# Side-chain replacements in a minibinder against a colicin transporter

The target is a colicin transporter from Erwiniaceae.

Target sequence, possibly a single domain of the protein: MPSGIIKSGLTLLALLLTACHSPTKEPRPVPATPQEMQAWADKVCSGRTENNCHYFAEMQYGIQRNFYNAHRYHGLTCTVTVTWRQNGRYSVQSTQGDEQLCLKAWGVIGSAENLPPPPPSLPASMVIELKPD

Starting binder sequence: NNLRIKMRFPKKDIKAAQKLFKALLKAYAKSKKKDPKKLKRFEKADKTIDKRVAAVLAAPDDDDSFDAQMANMAAMQMMGGGVMEMQRLLAQQ

Predicted structure:
Amino acid sequence: MPSGIIKSGLTLLALLLTACHSPTKEPRPVPATPQEMQAWADKVCSGRTENNCHYFAEMQYGIQRNFYNAHRYHGLTCTVTVTWRQNGRYSVQSTQGDEQLCLKAWGVIGSAENLPPPPPSLPASMVIELKPD
Amino acid sequence: NNLRIKMRFPKKDIKAAQKLFKALLKAYAKSKKKDPKKLKRFEKADKTIDKRVAAVLAAPDDDDSFDAQMANMAAMQMMGGGVMEMQRLLAQQ
């Protein structure tokens, strides 16, 4: 029966294509807890007097924690304009940069949990630039 | 996990915030019910803001350092705090 040779050839090609694409077993991001973010911010901001250091450090930690597979976007950049929403998340208003990274950033930033609201003296909108290493 | 994040306000927004701060300071200084102690604090803040904004605008566009990001955010926060307070004081008159 020669059908086994044809099926074997198609199976090998499918395995090679799967091996060249993202593995399905990669872990899903676990949202940062407020306690983890606070601990990170305390470490980063140790010895600093800037009023916004904790806000920046918590934002950085929460976005980085939610940004799975960042290494795949090495060498790309995306500039993201975000606006704070009362539901405890930021919404993306616009992106500029490398399309692959910007599409990823749209989902990652928009779905990130526990991000701190901007301090009252800062605008609700800000610019975040992403540079995966 | 090797994601560098830069958070900043564009230089045009820094300039616009400074212009708003100065416009509100001028309006507060002309107010009939201004508090002289608060006016002196805003005028001192204006001088500090001038120095901070000048440093932020002089920084290279590609300066990704933590200190540059903090300086950018600190300048915006100082202006925003003053703007909010002066707007509330003017609205109470």

Every structure and binding outcome here is predicted by computation, and none has been measured.

## The binder's strand

Trial 1. The binder's L3 rests against the target's Q64, F67, L130 and P132, and its backbone hydrogen-bonds to Q64. What does the replacement L3N do?

Prediction: It probably weakens binding in the model, so L3 stays. Asparagine only grazes the target's Q64, P132 and D133, and the hydrogen bond to Q64 passes to the backbone of the binder's I5. A small polar amide seems a poor substitute for leucine on this largely hydrophobic patch.

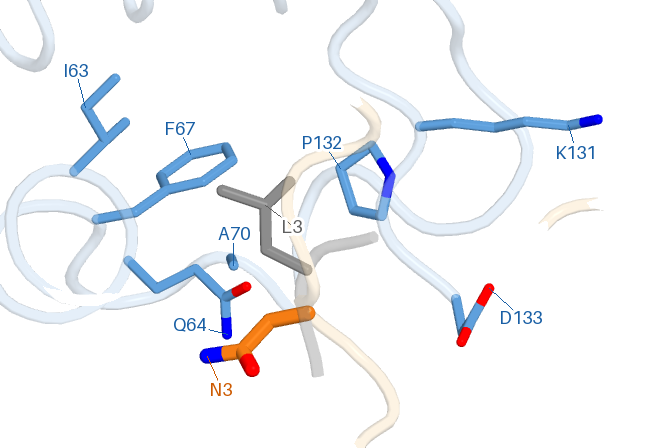
L3N beside the target's Q64, F67 and P132, with the old side chain in gray, the new one in orange and target residues in blue. Here and below, any dashes link polar atoms that lie close in one sampled model; some don't hold up in repeat predictions, and the text doesn't count them.

Trial 2. The binder's K6 lies against the target's E129, and their backbones are hydrogen-bonded. How does K6Y fare?

Prediction: Computed affinity is about the same, and K6 is kept. Tyrosine preserves these interactions and also reaches the target's K131. The backbone pairing, which either residue can provide, may be what matters here.

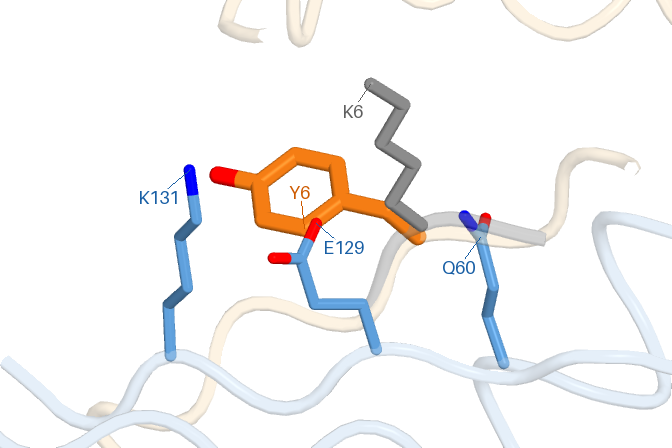
K6Y with the target's Q60, E129 and K131.

Trial 3. The binder's R4 forms a salt bridge with the target's D133, while touching K131 and pairing with its backbone. What follows from R4Q?

Prediction: The calculation has no clear preference, so R4 remains. Glutamine loses the salt bridge but retains the interactions with the target's K131, suggesting that the charge pair contributes little.

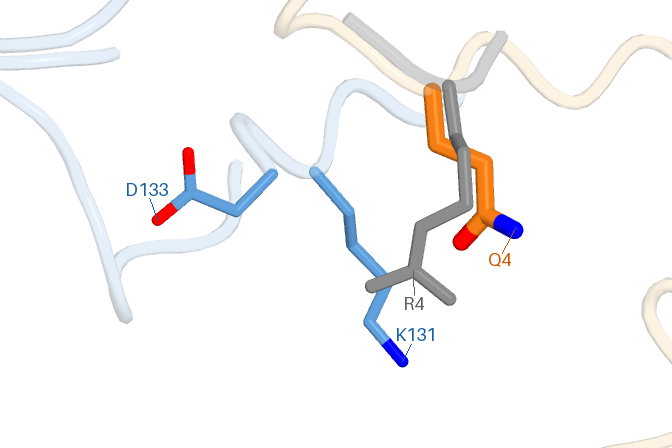
R4Q with the target's K131 and D133.

## Around the target's L122 and P123

Trial 4. In the loop after the binder's strand, F9 nestles against the target's L122, P123 and M126. What is the effect of F9L?

Prediction: This variant is expected to be a weaker binder and is set aside. Leucine meets the target's P123 and M126 but not L122, and the binder's Q77 loses its hydrogen bond to the target's N52. Hydrophobicity alone appears insufficient without the reach and broad face of a ring.

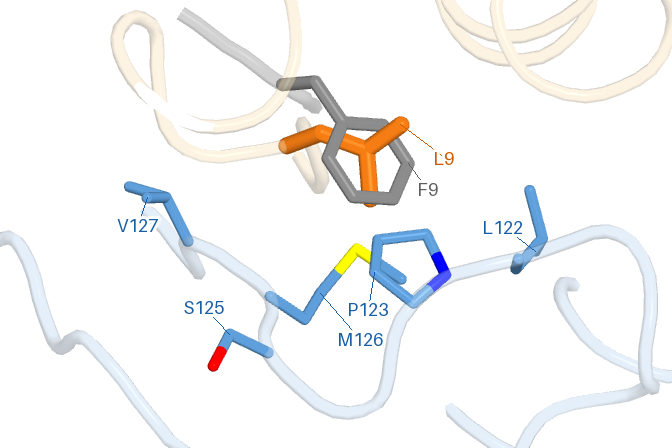
F9L with the target's L122, P123 and M126.

Trial 5. From the binder's third helix, M76 also touches the target's L122 and P123. How does M76F compare?

Prediction: The replacement is disfavored by the calculation, and M76 stays. Phenylalanine touches the same residues, so the contacts do not explain the result. Perhaps flexible methionine fits this surface more easily than a rigid ring.

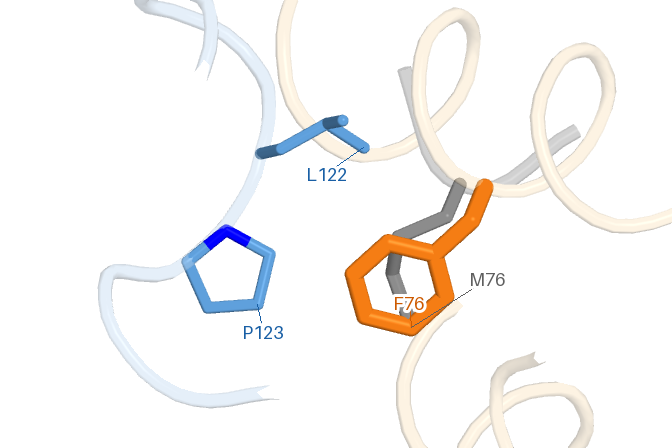
M76F with the target's L122 and P123.

Trial 6. Next along that helix, the binder's Q77 hydrogen-bonds to the target's N52 and S121. What happens with Q77G?

Prediction: Modelled affinity rises sharply, and Q77G is carried forward in the best design so far. Glycine gives up those hydrogen bonds and only brushes the target's N52, S121 and L122. Space may be tight here, so that accommodating glutamine costs more than its hydrogen bonds return.

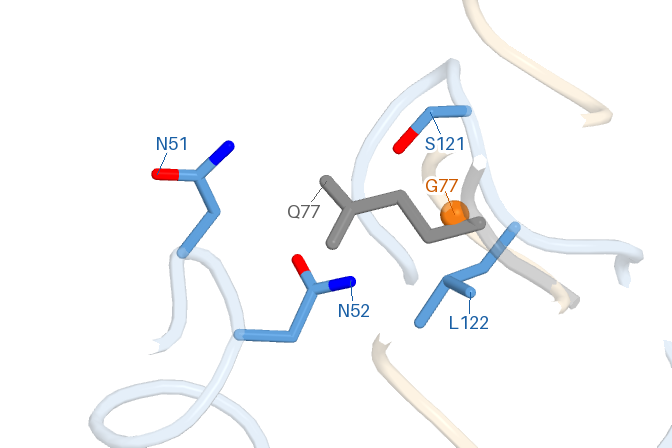
Q77G with the target's N51, N52, S121 and L122.

Trial 7. The binder's G77 makes only glancing contact with the target's N52, S121 and L122. What does G77P do?

Prediction: It is predicted to destabilize the complex greatly, so G77 is retained. Proline presses on the target's F56 and L122, and the binder shifts position. At the distant strand, its L3 leaves the target's F67 for W40 and Q60, and its N2 no longer pairs with the target's D133. Proline probably both crowds the site and distorts the helix, since it lacks the backbone NH that helical hydrogen bonding needs.

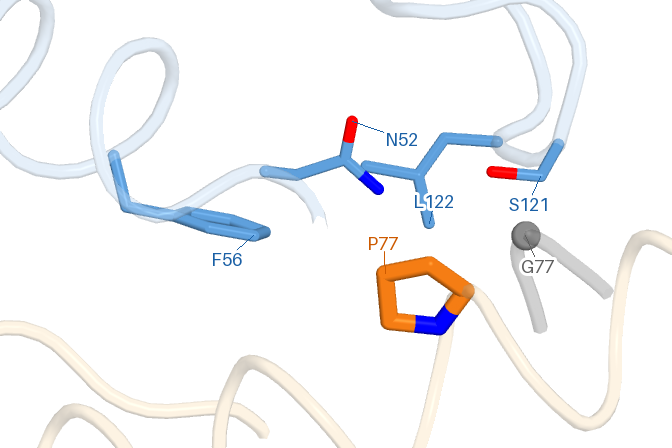
G77P with the target's N52, F56, S121 and L122.

## The strand and its flanking loops

Trial 8. Midway along the binder's strand, I5 contacts the target's Q60, I63, Q64 and L130. How does the complex respond to I5E?

Prediction: Binding is expected to be about as strong as in the best design so far, which keeps I5. Glutamate still lies against the target's Q60 and I63, though no longer Q64 or L130. The site may be open enough for the carboxylate to stay in water while the rest of the side chain makes contact.

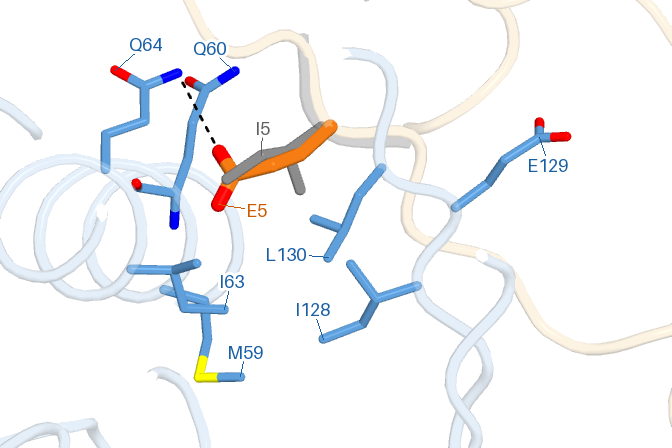
I5E with the target's Q60, I63, Q64 and L130.

Trial 9. The ring of the binder's F9 sits on the target's L122, P123 and M126. What comes of F9K?

Prediction: Computed affinity falls steeply, and F9 stays. The calculation cannot place this binder reliably on the target, so no new contacts can be described. A likely cause is the exchange of an aromatic ring for a charge at a nonpolar patch.

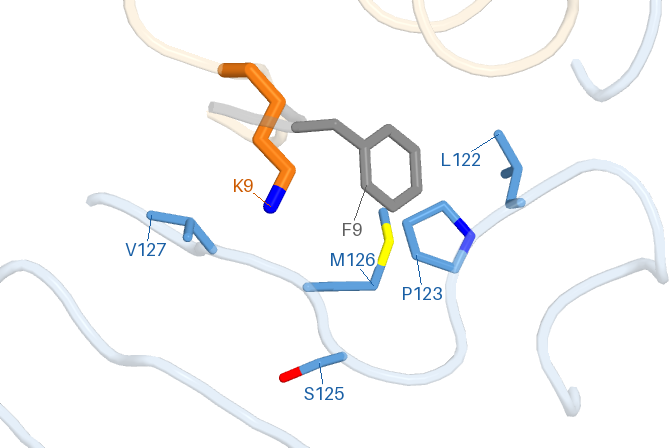
F9K with the target's L122, P123 and M126.

Trial 10. Starting again from the binder's F9 on the target's L122, P123 and M126, how does F9R fare?

Prediction: It is strongly disfavored by the calculation and is not kept. Arginine merely skims the target's P123, M126 and V127. Its guanidinium group is flat like a ring, but presumably too costly to strip of water against these hydrophobic residues.

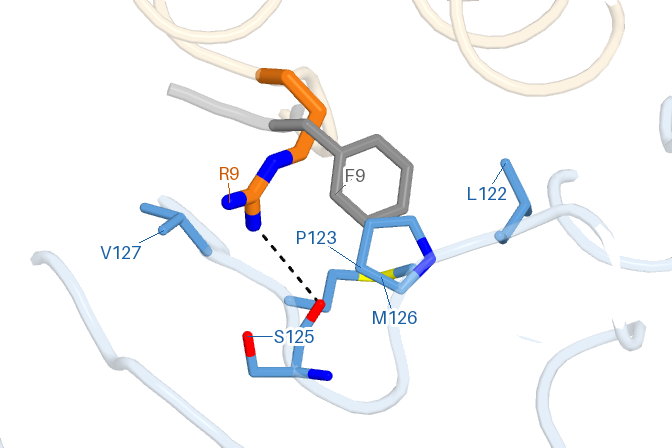
F9R with the target's L122, P123, M126 and V127.

Trial 11. At the binder's amino terminus, N1 hydrogen-bonds to the backbone of the target's Q64 and F67 and touches A70. What does N1Q change?

Prediction: Expected affinity hardly moves, and N1 remains. Glutamine simply leans on the target's Q64, without the hydrogen bonds. Chain ends are often mobile and exposed to water, which may make such bonds worth little.

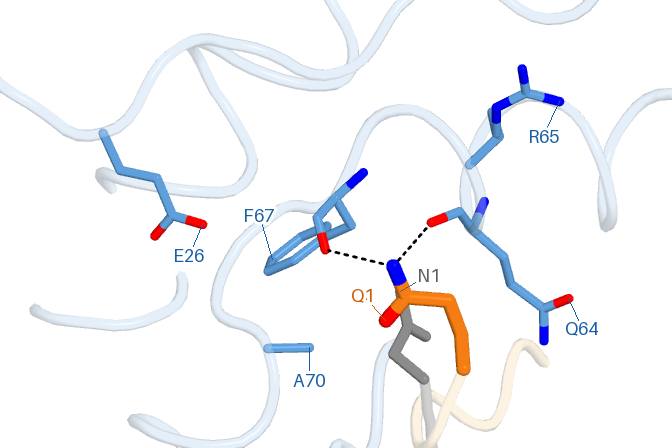
N1Q with the target's Q64, F67 and A70.

Trial 12. The binder's L3 fits among the target's Q64, F67, L130 and P132. What is the result of L3K?

Prediction: The variant is expected to be a much weaker binder, so L3 is kept. Lysine has only a faint contact with the target's Q64. Its neighbors suffer too: the binder's N2 loses its backbone bond to the target's D133, and the binder's R4 no longer rests on the target's K131. Together with L3N, this suggests that a hydrophobic side chain here pins down the start of the strand.

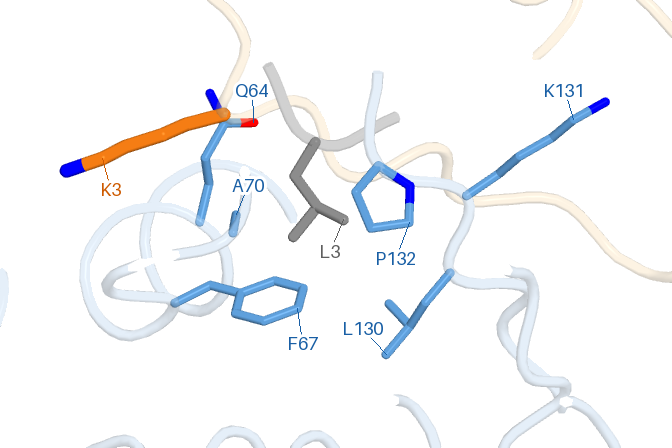
L3K with the target's Q64, F67, L130 and P132.

## The third helix and the far end of the strand

Trial 13. In the binder's third helix, A74 has no consistent contact with the target. What does A74E do?

Prediction: It is predicted to strengthen binding, and A74E joins Q77G in the best design so far. Glutamate lies against the target's E50 and N51, and hydrogen-bonds to the backbone of N51 and N52 and to the N52 side chain. Amide NH groups are good partners for a carboxylate, and these bonds probably outweigh any repulsion from the target's E50.

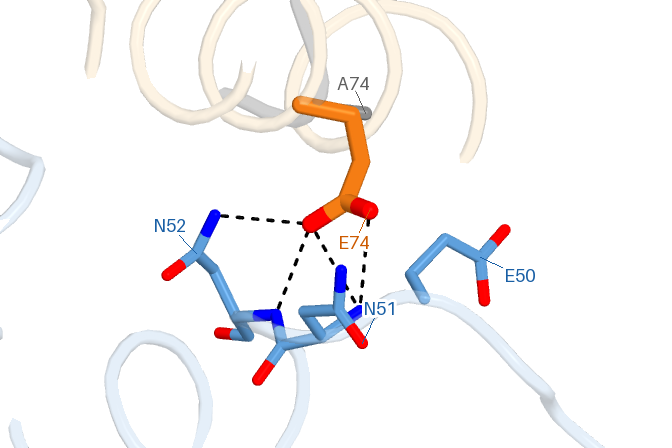
A74E with the target's E50, N51 and N52.

Trial 14. At the end of the binder's strand, R8 touches the target's V127 and pairs with its backbone. How does R8P compare?

Prediction: The replacement is predicted to destabilize the complex, and R8 stays. Proline still touches the target's V127, but the backbone hydrogen bond is gone. The binder's M7 trades the target's M126 and I128 for Y55, and the binder's P10 comes away from V127. With no NH to donate, proline likely frays this end of the strand pairing.

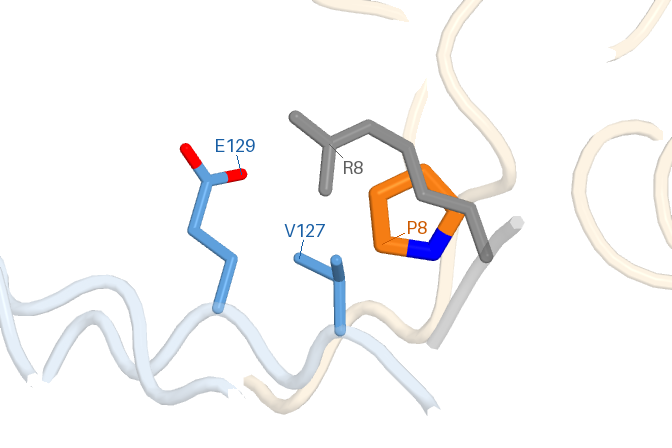
R8P with the target's V127 and E129.

Trial 15. Just beyond the strand, the binder's P10 rests on the target's V127. What follows from P10I?

Prediction: The calculation rates the two about equally, so P10 is retained. Isoleucine makes the same contact, suggesting that proline's rigid ring is not essential in this loop.

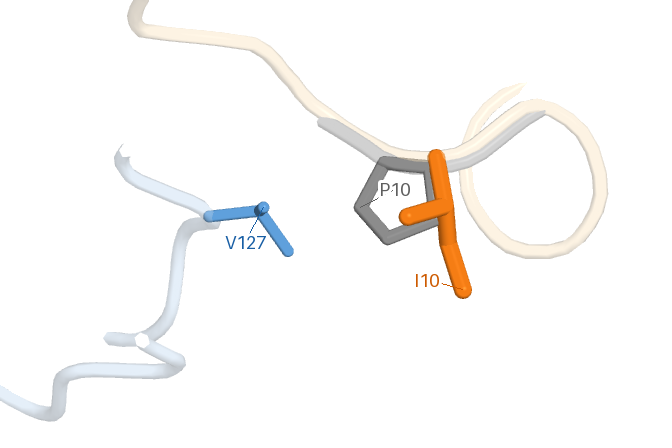
P10I with the target's V127.

Trial 16. The binder's E74 contacts the target's E50 and N51 and hydrogen-bonds to N51 and N52. What happens with E74L?

Prediction: It is predicted to weaken binding severely, and E74 is kept. Leucine touches only the target's E50 and makes none of the hydrogen bonds. The binder's D67 no longer sits close to the like charge of E50, and its M7 gains contact with the target's Q60, but neither change compensates. Glutamate's advantage therefore seems to come from its polar tip, more than from filling space.

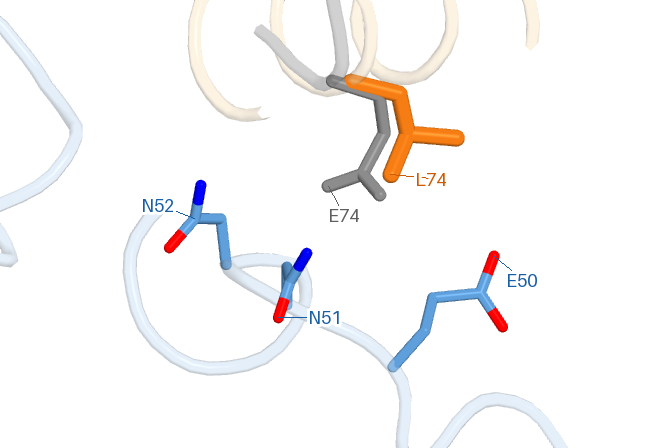
E74L with the target's E50, N51 and N52.

Trial 17. The binder's F9 covers the target's L122, P123 and M126. What is the effect of F9Y?

Prediction: Modelled affinity is essentially unchanged, and F9 remains. Tyrosine keeps the same partners, while the binder's M7 picks up the target's Q60. Set beside leucine, lysine and arginine, this result points to the aromatic ring as the feature that counts.

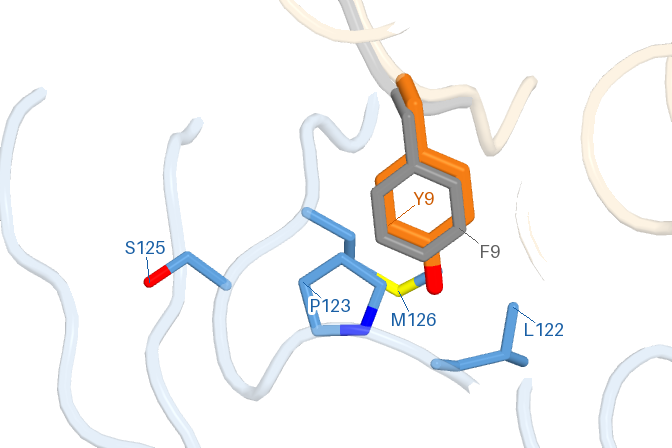
F9Y with the target's L122, P123 and M126.

## The interface as a whole

The best design overall carries A74E/Q77G and is expected to be a far stronger binder than the starting design. Its interface is predicted with confidence.

Final binder sequence: NNLRIKMRFPKKDIKAAQKLFKALLKAYAKSKKKDPKKLKRFEKADKTIDKRVAAVLAAPDDDDSFDAQMANMEAMGMMGGGVMEMQRLLAQQ

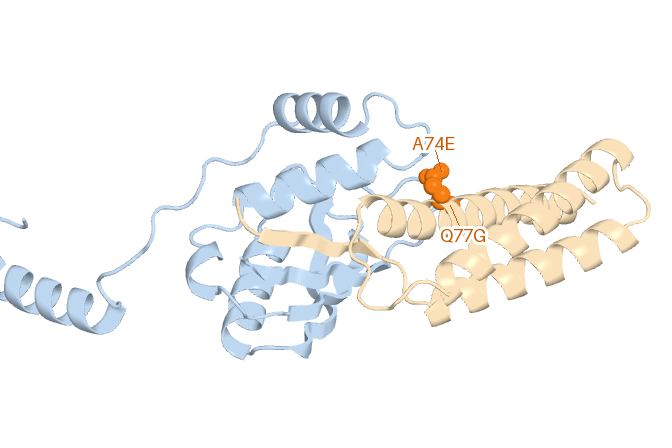
The whole final complex, with the target in pale blue, the binder in pale orange and the A74E/Q77G replacements as orange spheres.

The predictions favor a binder strand whose backbone pairs with the target's V127, E129, K131 and D133, with a hydrophobic anchor at each end. At binder position 3 they favor leucine, against the target's F67, L130 and P132. At position 9 they favor phenylalanine or tyrosine, against the target's L122, P123 and M126. Binder positions 1, 4, 5, 6 and 10 each tolerate the one replacement tried.

On the binder's third helix, the predictions favor glutamate at 74 to hydrogen-bond with the target's N51 and N52, methionine over phenylalanine at 76, and glycine at 77, where room appears scarce. The binder's M7, F66, M70 and M73 also gather around the target's F56, although no trial tests their contribution.

The binder replacements to avoid, by these calculations, are lysine and probably asparagine at 3, proline at 8, leucine or a positive charge at 9, leucine at 74, phenylalanine at 76, and glutamine or proline at 77.